A binder at this site on the TIGR03667 family PPOX class F420-dependent oxidoreductase of Mycobacteriaceae faced a mixed chemical problem. Nonpolar side chains lay among charges, hydroxyls and exposed backbone, and covering such a surface means compensating polar groups for the water they lose.

Target sequence: MNATEGELDFRGLAGQVTEIPFNADDLSREITKKLTHTRYAWLTTVASTGIPAPALMWFYFDGATFTVYSPPRAGRVTHVFEHPEVSLHLESDGGGRGIVVVGGKAVVTAEAVDPRDDKMFWAKYHLEADLLGLGEAISSYSVRITITPTTLATTLPT

Starting minibinder, 64 residues: MNIPLYIIVKLLFQSAKSAEEFEEMFKEFLSDDGNSDLSEEKRNEAREFFKELYEIFKKKEAAQ

A model of the two together, with the target as the first chain:
């Protein structure tokens, strides 16, 4: 019997979240598809003041870790050096379903990189980059942030 | 708080295509809302790293 029993049917659909450790080897098909096919995620980093700073990012999930690219000037890069615990969440389906929230630890590159050299990341985004006219400007997103997930909160089947 | 400011300024240096762009990116770093809580001591430290790398960049450009 799933979470549709009794009093939770209409409110439970929107509010019923399963919180578990992130185990890449045990992700359901639904969660894997969501993480692989969704194009944008909100990455939240925490300033030294404790203030959370969400930003909408391109991301790539390789089945184990998440990769995003950022300009080095952005506060999110500074935040990760001091406070590597981050949250990454996807937008819902608009009705409070399809929720995926990932907690994890972030590491930034010590050397500048070019996102276009990341074959799998660029395979996901090169067409969108062309449509947006980004061209050479994407080279300014030279900080790779790698997120190792530790927690998962979701309304999708686990 | 041990923010590795040299690494951040080095990343700006490595990402810039000209000394002018490097300087602009550094100004943007200092003015970024997410960096608004950096102390003046930390900002001065970053400025010193910037000055060193800016001269290196200018020398590279002059040698071309």
């Amino acid at each position: 019997m799933n979470a549709t029993e009794g009093e939770l049917d209409f409110r439970g659909l929107a509010g019923q979240v399963t919180e578990i450790p992130f185990n890449a080897d045990d992700l359901s098909r639904e969660i894997t598809k969501k993480l692989t096919h969704t194009r944008y995620a909100w990455l939240t980093t925490v300033a030294s003041t404790g203030i959370p700073a969400p930003a909408l990012m391109w991301f790539y999930f390789d089945g184990a870790t998440f990769t995003v690219y950022s300009p080095p000037r952005a506060g999110r890069v500074t935040h990760v050096f001091e406070h590597p615990e981050v949250s990454l969440h996807l937008e819902s389906d608009g009705g409070g379903r399809g929720i995926v929230v990932v907690g994890g630890k972030a590491v930034v590159t010590a050397e500048a990189v070019d996102p276009r050299d990341d074959k799998m990341f660029w395979a996901k985004y090169h067409l969108e980059a062309d449509l947006l006219g980004l061209g050479e400007a994407i080279s300014s997103y030279s900080v790779r942030i790698t997120i190792t997930p530790t927690t998962l909160a979701t309304t999708l089947p686990t | 708080m041990n923010i590795p400011l040299y690494i951040i300024v080095k990343l700006l240096f490595q990402s810039a295509k000209s000394a002018e762009e490097f300087e602009e990116m550094f100004k943007e770093f200092l003015s970024d809302d997410g960096n608004s809580d950096l102390s003046e001591e930390k900002r001065n430290e970053a400025r010193e790293f910037f000055k060193e790398l800016y001269e290196i960049f200018k020398k590279k450009e002059a040698a071309q």

All structures and binding outcomes here were predicted, and none was measured. The binder began with its first helix, part of its second and nearby loops against the target. Each mutant was made from the best design so far, the incumbent, and compared with it.

## Mutant 1: Glu28

Proline in place of Glu28 — predicted call: far worse. The glutamate had formed a salt bridge with target Arg73, and the mutant could not be placed reliably on the target. Proline both removes the charge and disrupts helical hydrogen bonding, so either could have been responsible.

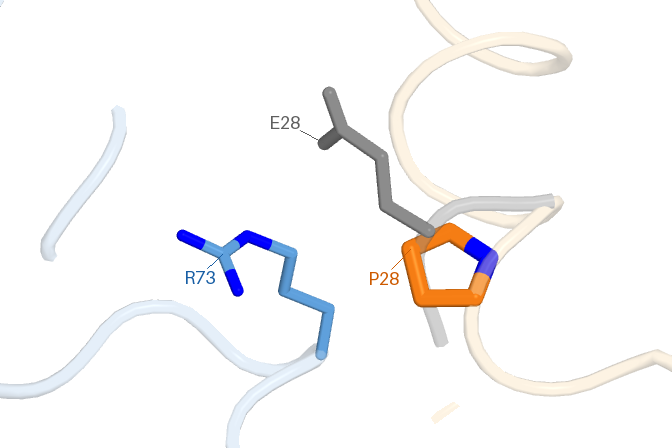
Proline (orange) in place of Glu28 (gray), overlaid on the earlier pose beside target Arg73 (blue). Each close-up shows one of several predicted models, with close polar atoms joined by dashes; the text follows the consensus of the predictions, so the two can differ.

## Mutant 2: Ile7 and Lys17

With alanine in place of Ile7 and leucine in place of Lys17, predicted engagement was worse than the incumbent's. Ala7 rested against target Phe81, which isoleucine had only grazed, but Leu17 lost the lysine's salt bridge to target Glu136 and hydrogen bond to Ser139. That loss was a plausible cause, though neither swap was tested alone.

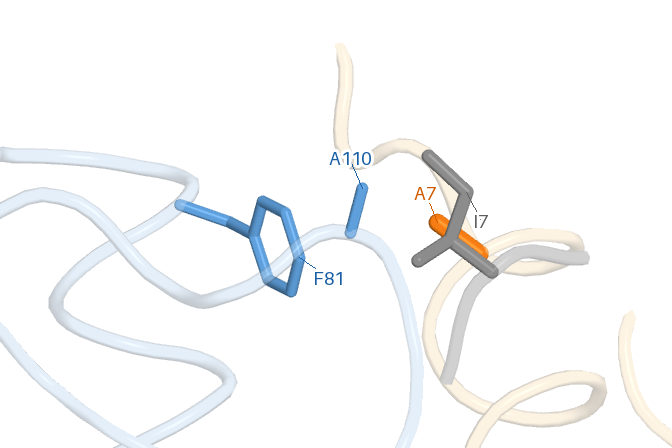
Alanine in place of Ile7, near target Phe81 and Ala110.

## Mutant 3: Ser15

Threonine in place of Ser15 was expected to raise affinity. It kept the hydrogen bond to target Ser142 and added packing against that residue and Ser140, suggesting that the extra methyl filled spare room without displacing the hydroxyl. This mutant became the incumbent.

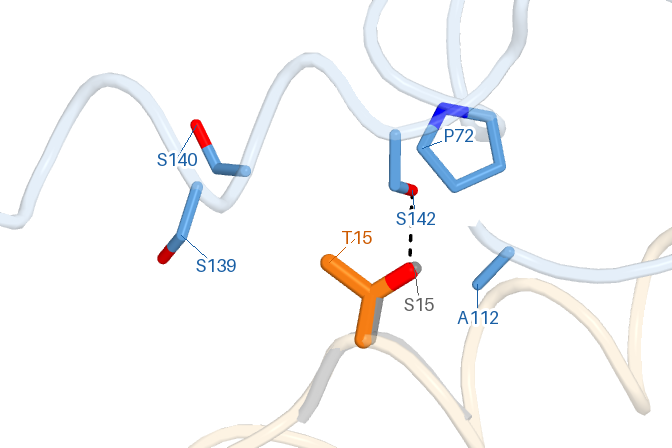
Threonine in place of Ser15, near target Ser139, Ser140 and Ser142.

## Mutant 4: Phe29

Tyrosine in place of Phe29 — predicted call: worse. The ring still lay against target Arg73, but its hydroxyl gained no partner on the target. Binder Ile3 and Leu11 lost some packing, perhaps because the binder shifted to accommodate it.

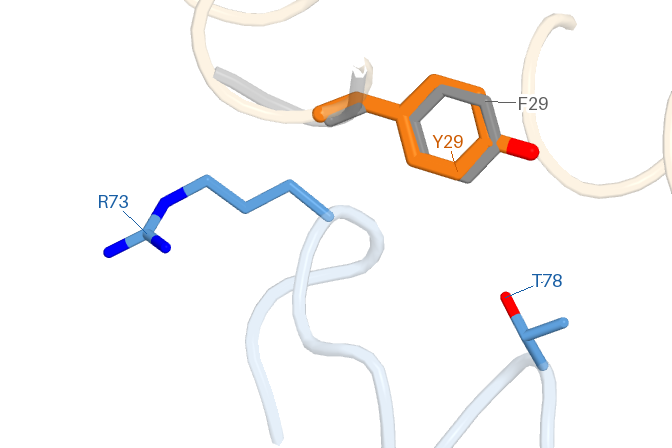
Tyrosine in place of Phe29, near target Arg73 and Thr78.

## Mutant 5: Phe29

With tryptophan in place of Phe29, modelled binding fell below the incumbent's. The indole stayed on target Arg73 and added a hydrogen bond to Thr78, while binder Asp32 lost its packing against target Ala74. The new bond apparently did not repay the cost of a larger ring.

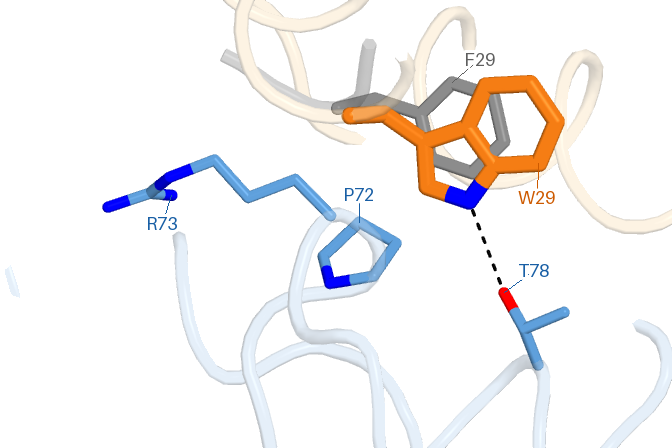
Tryptophan in place of Phe29, near target Pro72, Arg73 and Thr78.

## Mutant 6: Asp32

Glycine in place of Asp32 was expected to lower affinity. The aspartate had touched target Ala74 and hydrogen-bonded to the backbone of Gly75. Glycine did neither, and binder Asp37 also lost its bond to the target's Ser48 backbone, suggesting a looser loop.

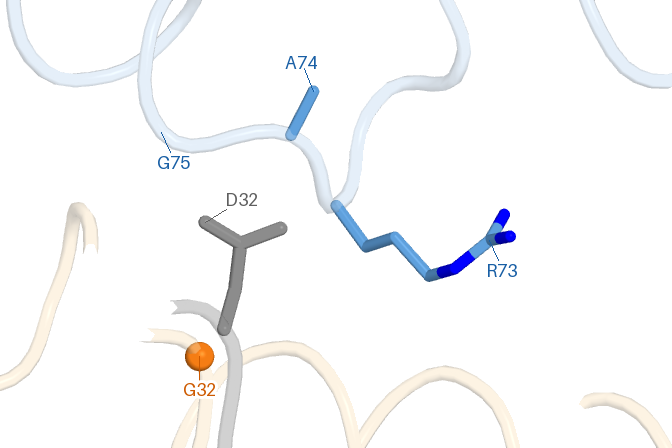
Glycine in place of Asp32, near target Ala74 and Gly75.

## Mutant 7: Leu12

Alanine in place of Leu12 — predicted call: far worse. Leucine had reached from the first helix to cover target Pro72 and Arg73, whereas alanine only brushed Pro72. Binder Met25 gained contact with that proline, but seemingly could not replace the missing nonpolar bulk.

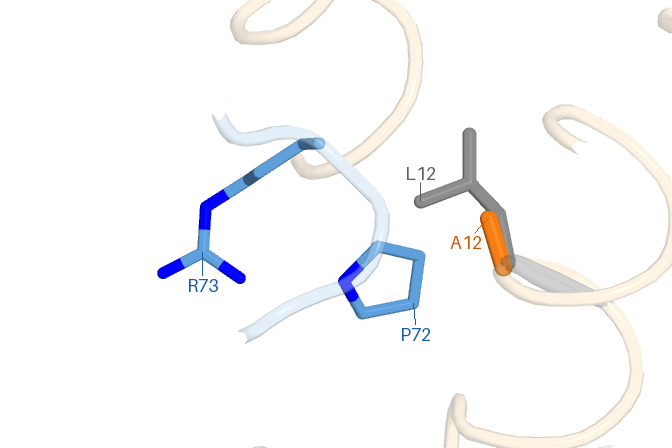
Alanine in place of Leu12, near target Pro72 and Arg73.

## Mutant 8: Pro4

With methionine in place of Pro4, the target was predicted to be engaged better. Proline had met only target Phe81, while the longer, flexible methionine also reached Thr78 and Glu82. Binder Ile8 gained contact with target Val77 as well. These gains apparently outweighed packing lost by binder Ile3 and Leu11, and Met4 joined Thr15 in the incumbent.

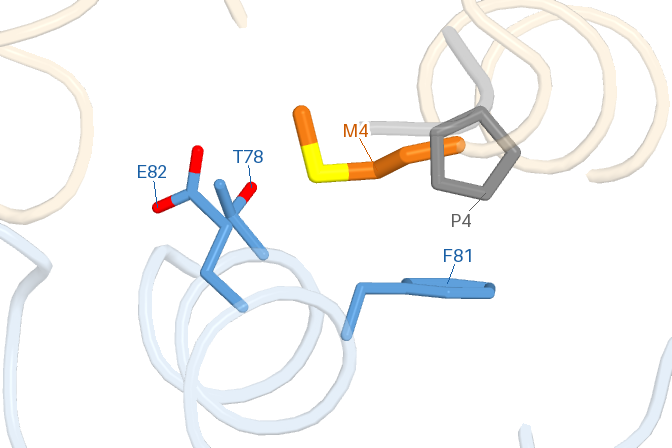
Methionine in place of Pro4, near target Thr78, Phe81 and Glu82.

## Mutant 9: Lys60

Glutamate in place of Lys60 — predicted call: about the same. Neither side chain made lasting contact with the target from this spot on the third helix, which probably explained why reversing the charge mattered little. Lysine was retained.

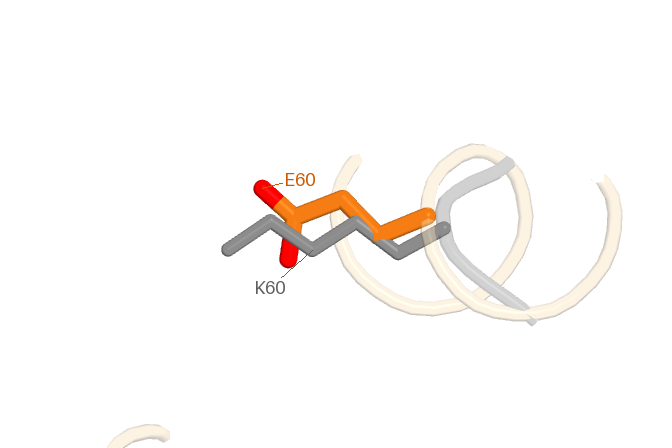
Glutamate in place of Lys60, with no target residue close enough to draw.

## Mutant 10: Gln14

With tryptophan in place of Gln14, predicted engagement was worse. Glutamine had hydrogen-bonded to target Glu111 and the Ala112 backbone, while tryptophan merely lay against them. Binder Lys10 also lost its bonds to target Ala110 and Glu111. Bulk seemed a poor substitute for this polar network.

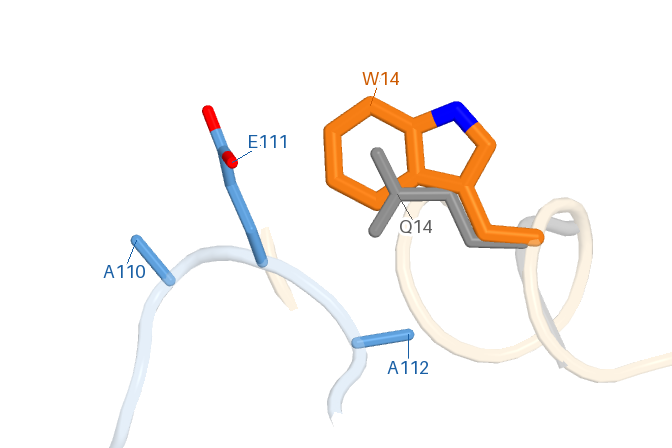
Tryptophan in place of Gln14, near target Ala110, Glu111 and Ala112.

## Mutant 11: Leu12

Methionine in place of Leu12 was expected to leave affinity roughly intact. It gave up target Arg73 but, unlike alanine, still covered Pro72, suggesting that this was the position's main job. The incumbent kept leucine.

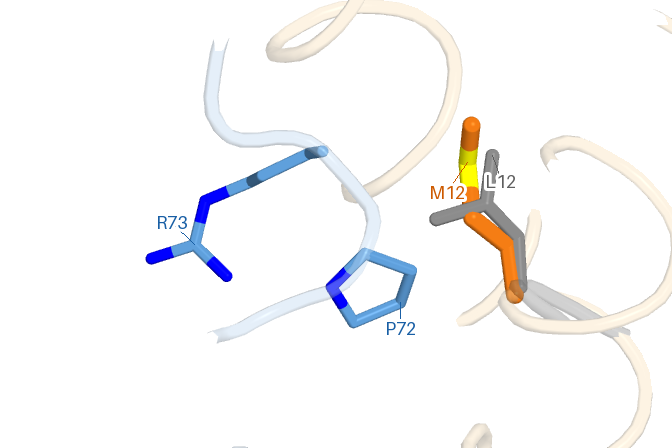
Methionine in place of Leu12, near target Pro72 and Arg73.

## Mutant 12: Ile8 and Met25

Tyrosine in place of Ile8 and leucine in place of Met25 — predicted call: far worse. Tyr8 kept isoleucine's contacts with target Val77, Thr78 and Phe81 and added a hydrogen bond to the Pro72 backbone, while Leu25 packed more closely against target Arg73. However, binder Met4 and Ile7 lost packing. The ring may have crowded its neighbours, but the two swaps were not separated.

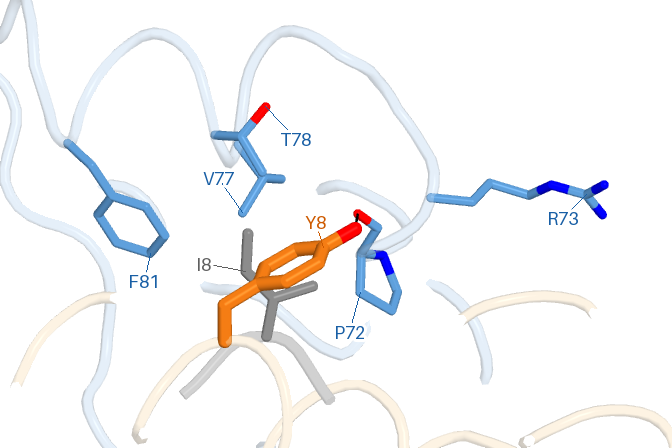
Tyrosine in place of Ile8, near target Pro72, Val77, Thr78 and Phe81.

## Mutant 13: Asp33 and Asp37

With proline in place of Asp33 and histidine in place of Asp37, modelled binding surpassed the incumbent's. Asp37 had hydrogen-bonded to target Ser48 but sat near the like charge of target Glu82. Histidine bonded to that glutamate instead and stayed against target Thr49. Position 33 made no stable contact before or after. Relieved repulsion or a stiffer loop could have helped, and both swaps were carried forward.

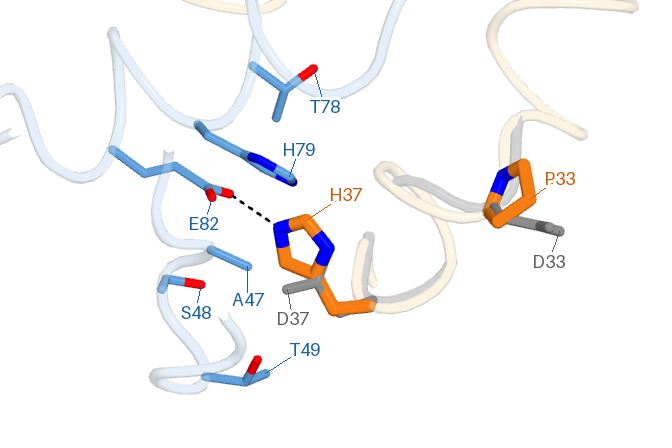
Histidine in place of Asp37 and proline in place of Asp33, with target Ser48, Thr49 and Glu82.

## Mutant 14: Ile7

Leucine in place of Ile7 was expected to leave affinity about unchanged. Both isomers rested against target Phe81, so the position of the branch seemed unimportant. Isoleucine stayed.

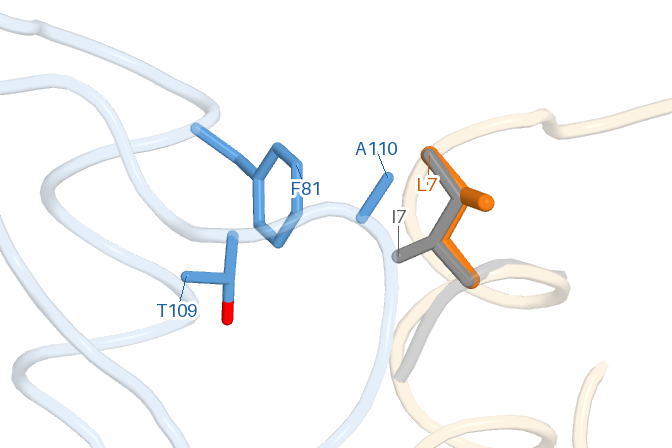
Leucine in place of Ile7, near target Phe81, Thr109 and Ala110.

## Mutant 15: Lys10 and Leu38

Arginine in place of Lys10 and phenylalanine in place of Leu38 — predicted call: worse. Arginine preserved the bonds to target Ala110 and Glu111, and Phe38 pressed on target Thr78, which leucine had scarcely reached. Binder Gly34 lost its bond to target His79, and binder His37 its packing against target Thr49. The loop may have been disturbed, though neither swap could be blamed alone.

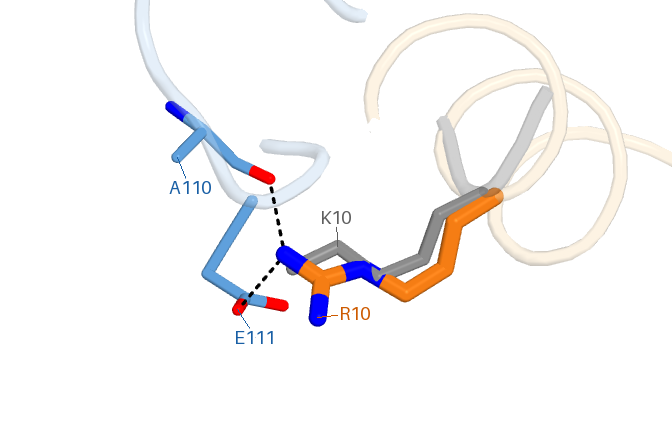
Arginine in place of Lys10, near target Ala110 and Glu111.

## Mutant 16: Gly34

With arginine in place of Gly34, predicted engagement was far worse. The glycine backbone had hydrogen-bonded to target His79, and the mutant yielded no trustworthy bound arrangement. The loop may have needed glycine's small size or unusual backbone freedom.

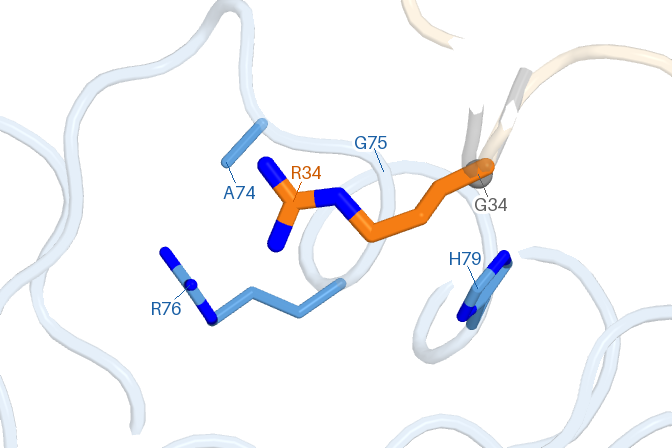
Arginine in place of Gly34, overlaid on the earlier pose near target Gly75, Arg76 and His79.

## Mutant 17: Ile8

Valine in place of Ile8 was expected to lower affinity. One carbon smaller, it only skimmed target Val77, Thr78 and Phe81, where isoleucine had fitted closely. This patch apparently needed the extra reach.

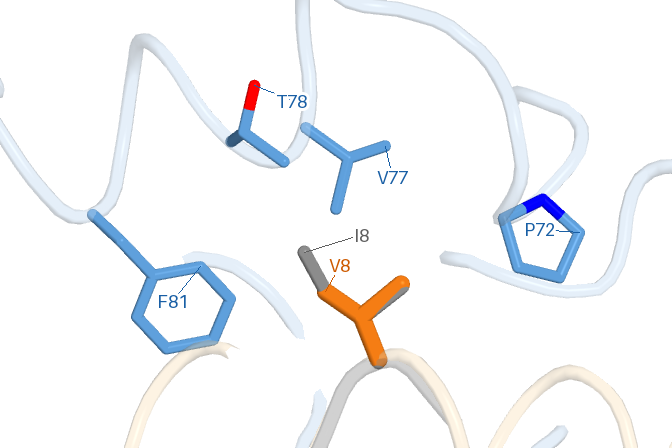
Valine in place of Ile8, near target Val77, Thr78 and Phe81.

## Mutant 18: Lys10 and Leu11

Glutamine in place of Lys10 and serine in place of Leu11 — predicted call: far worse. Lysine had paired with target Glu111, and leucine had covered target Pro72, Glu111 and Ala112. No dependable complex emerged, and the cost of the lost charge could not be separated from that of the lost nonpolar surface.

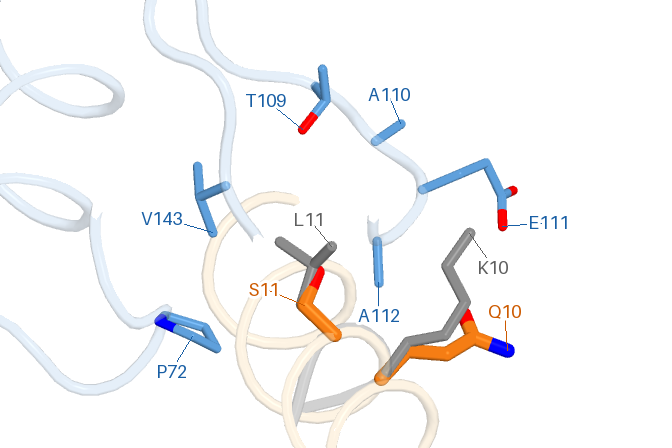
Glutamine in place of Lys10 and serine in place of Leu11, overlaid on the earlier pose near target Pro72, Glu111 and Ala112.

## Mutant 19: Phe29

With leucine in place of Phe29, modelled binding was worse than the incumbent's. Leucine still met target Arg73, so the contacts did not explain the decline. A flat ring may suit arginine better, although tyrosine and tryptophan had shown that aromaticity alone was insufficient.

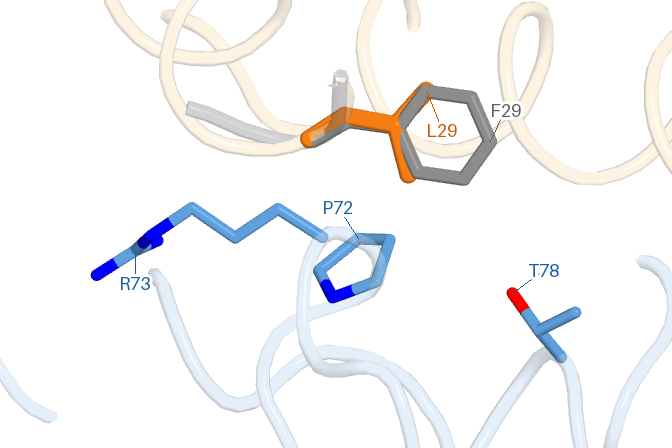
Leucine in place of Phe29, near target Pro72, Arg73 and Thr78.

## What the predictions favored

The best design was mutant 13, predicted to bind far better than the start. It carried methionine in place of Pro4, threonine in place of Ser15, proline in place of Asp33 and histidine in place of Asp37.

Final sequence: MNIMLYIIVKLLFQTAKSAEEFEEMFKEFLSDPGNSHLSEEKRNEAREFFKELYEIFKKKEAAQ

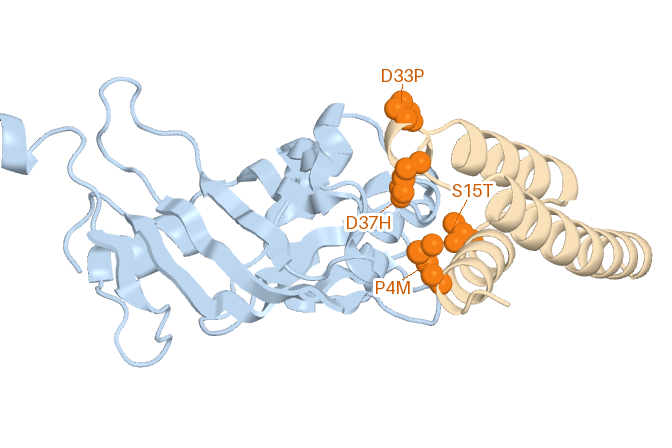
The final complex, with the target pale blue, the binder pale orange and the changed side chains as orange spheres.

Along the binder's first helix, the predictions favored well-fitted nonpolar side chains: methionine at 4, isoleucine or leucine at 7 and isoleucine at 8 around target Phe81, then leucine at 11 and leucine or methionine at 12 over target Pro72. Beside these they favored polar partners, with Lys10 and Gln14 facing target Glu111, Thr15 facing target Ser142 and Lys17 facing target Ser139. The evidence for positions 10, 11 and 17 came only from paired swaps.

Target Arg73 was best served by the binder's Glu28 and Phe29. In the binder loop that followed, the predictions favored aspartate at 32, glycine at 34, and Pro33 together with His37, which put a hydrogen-bonding partner instead of an acid beside target Glu82. They weighed against shrinking positions 8 or 12, tryptophan at 14, proline at 28, tyrosine, tryptophan or leucine at 29, glycine at 32 and arginine at 34.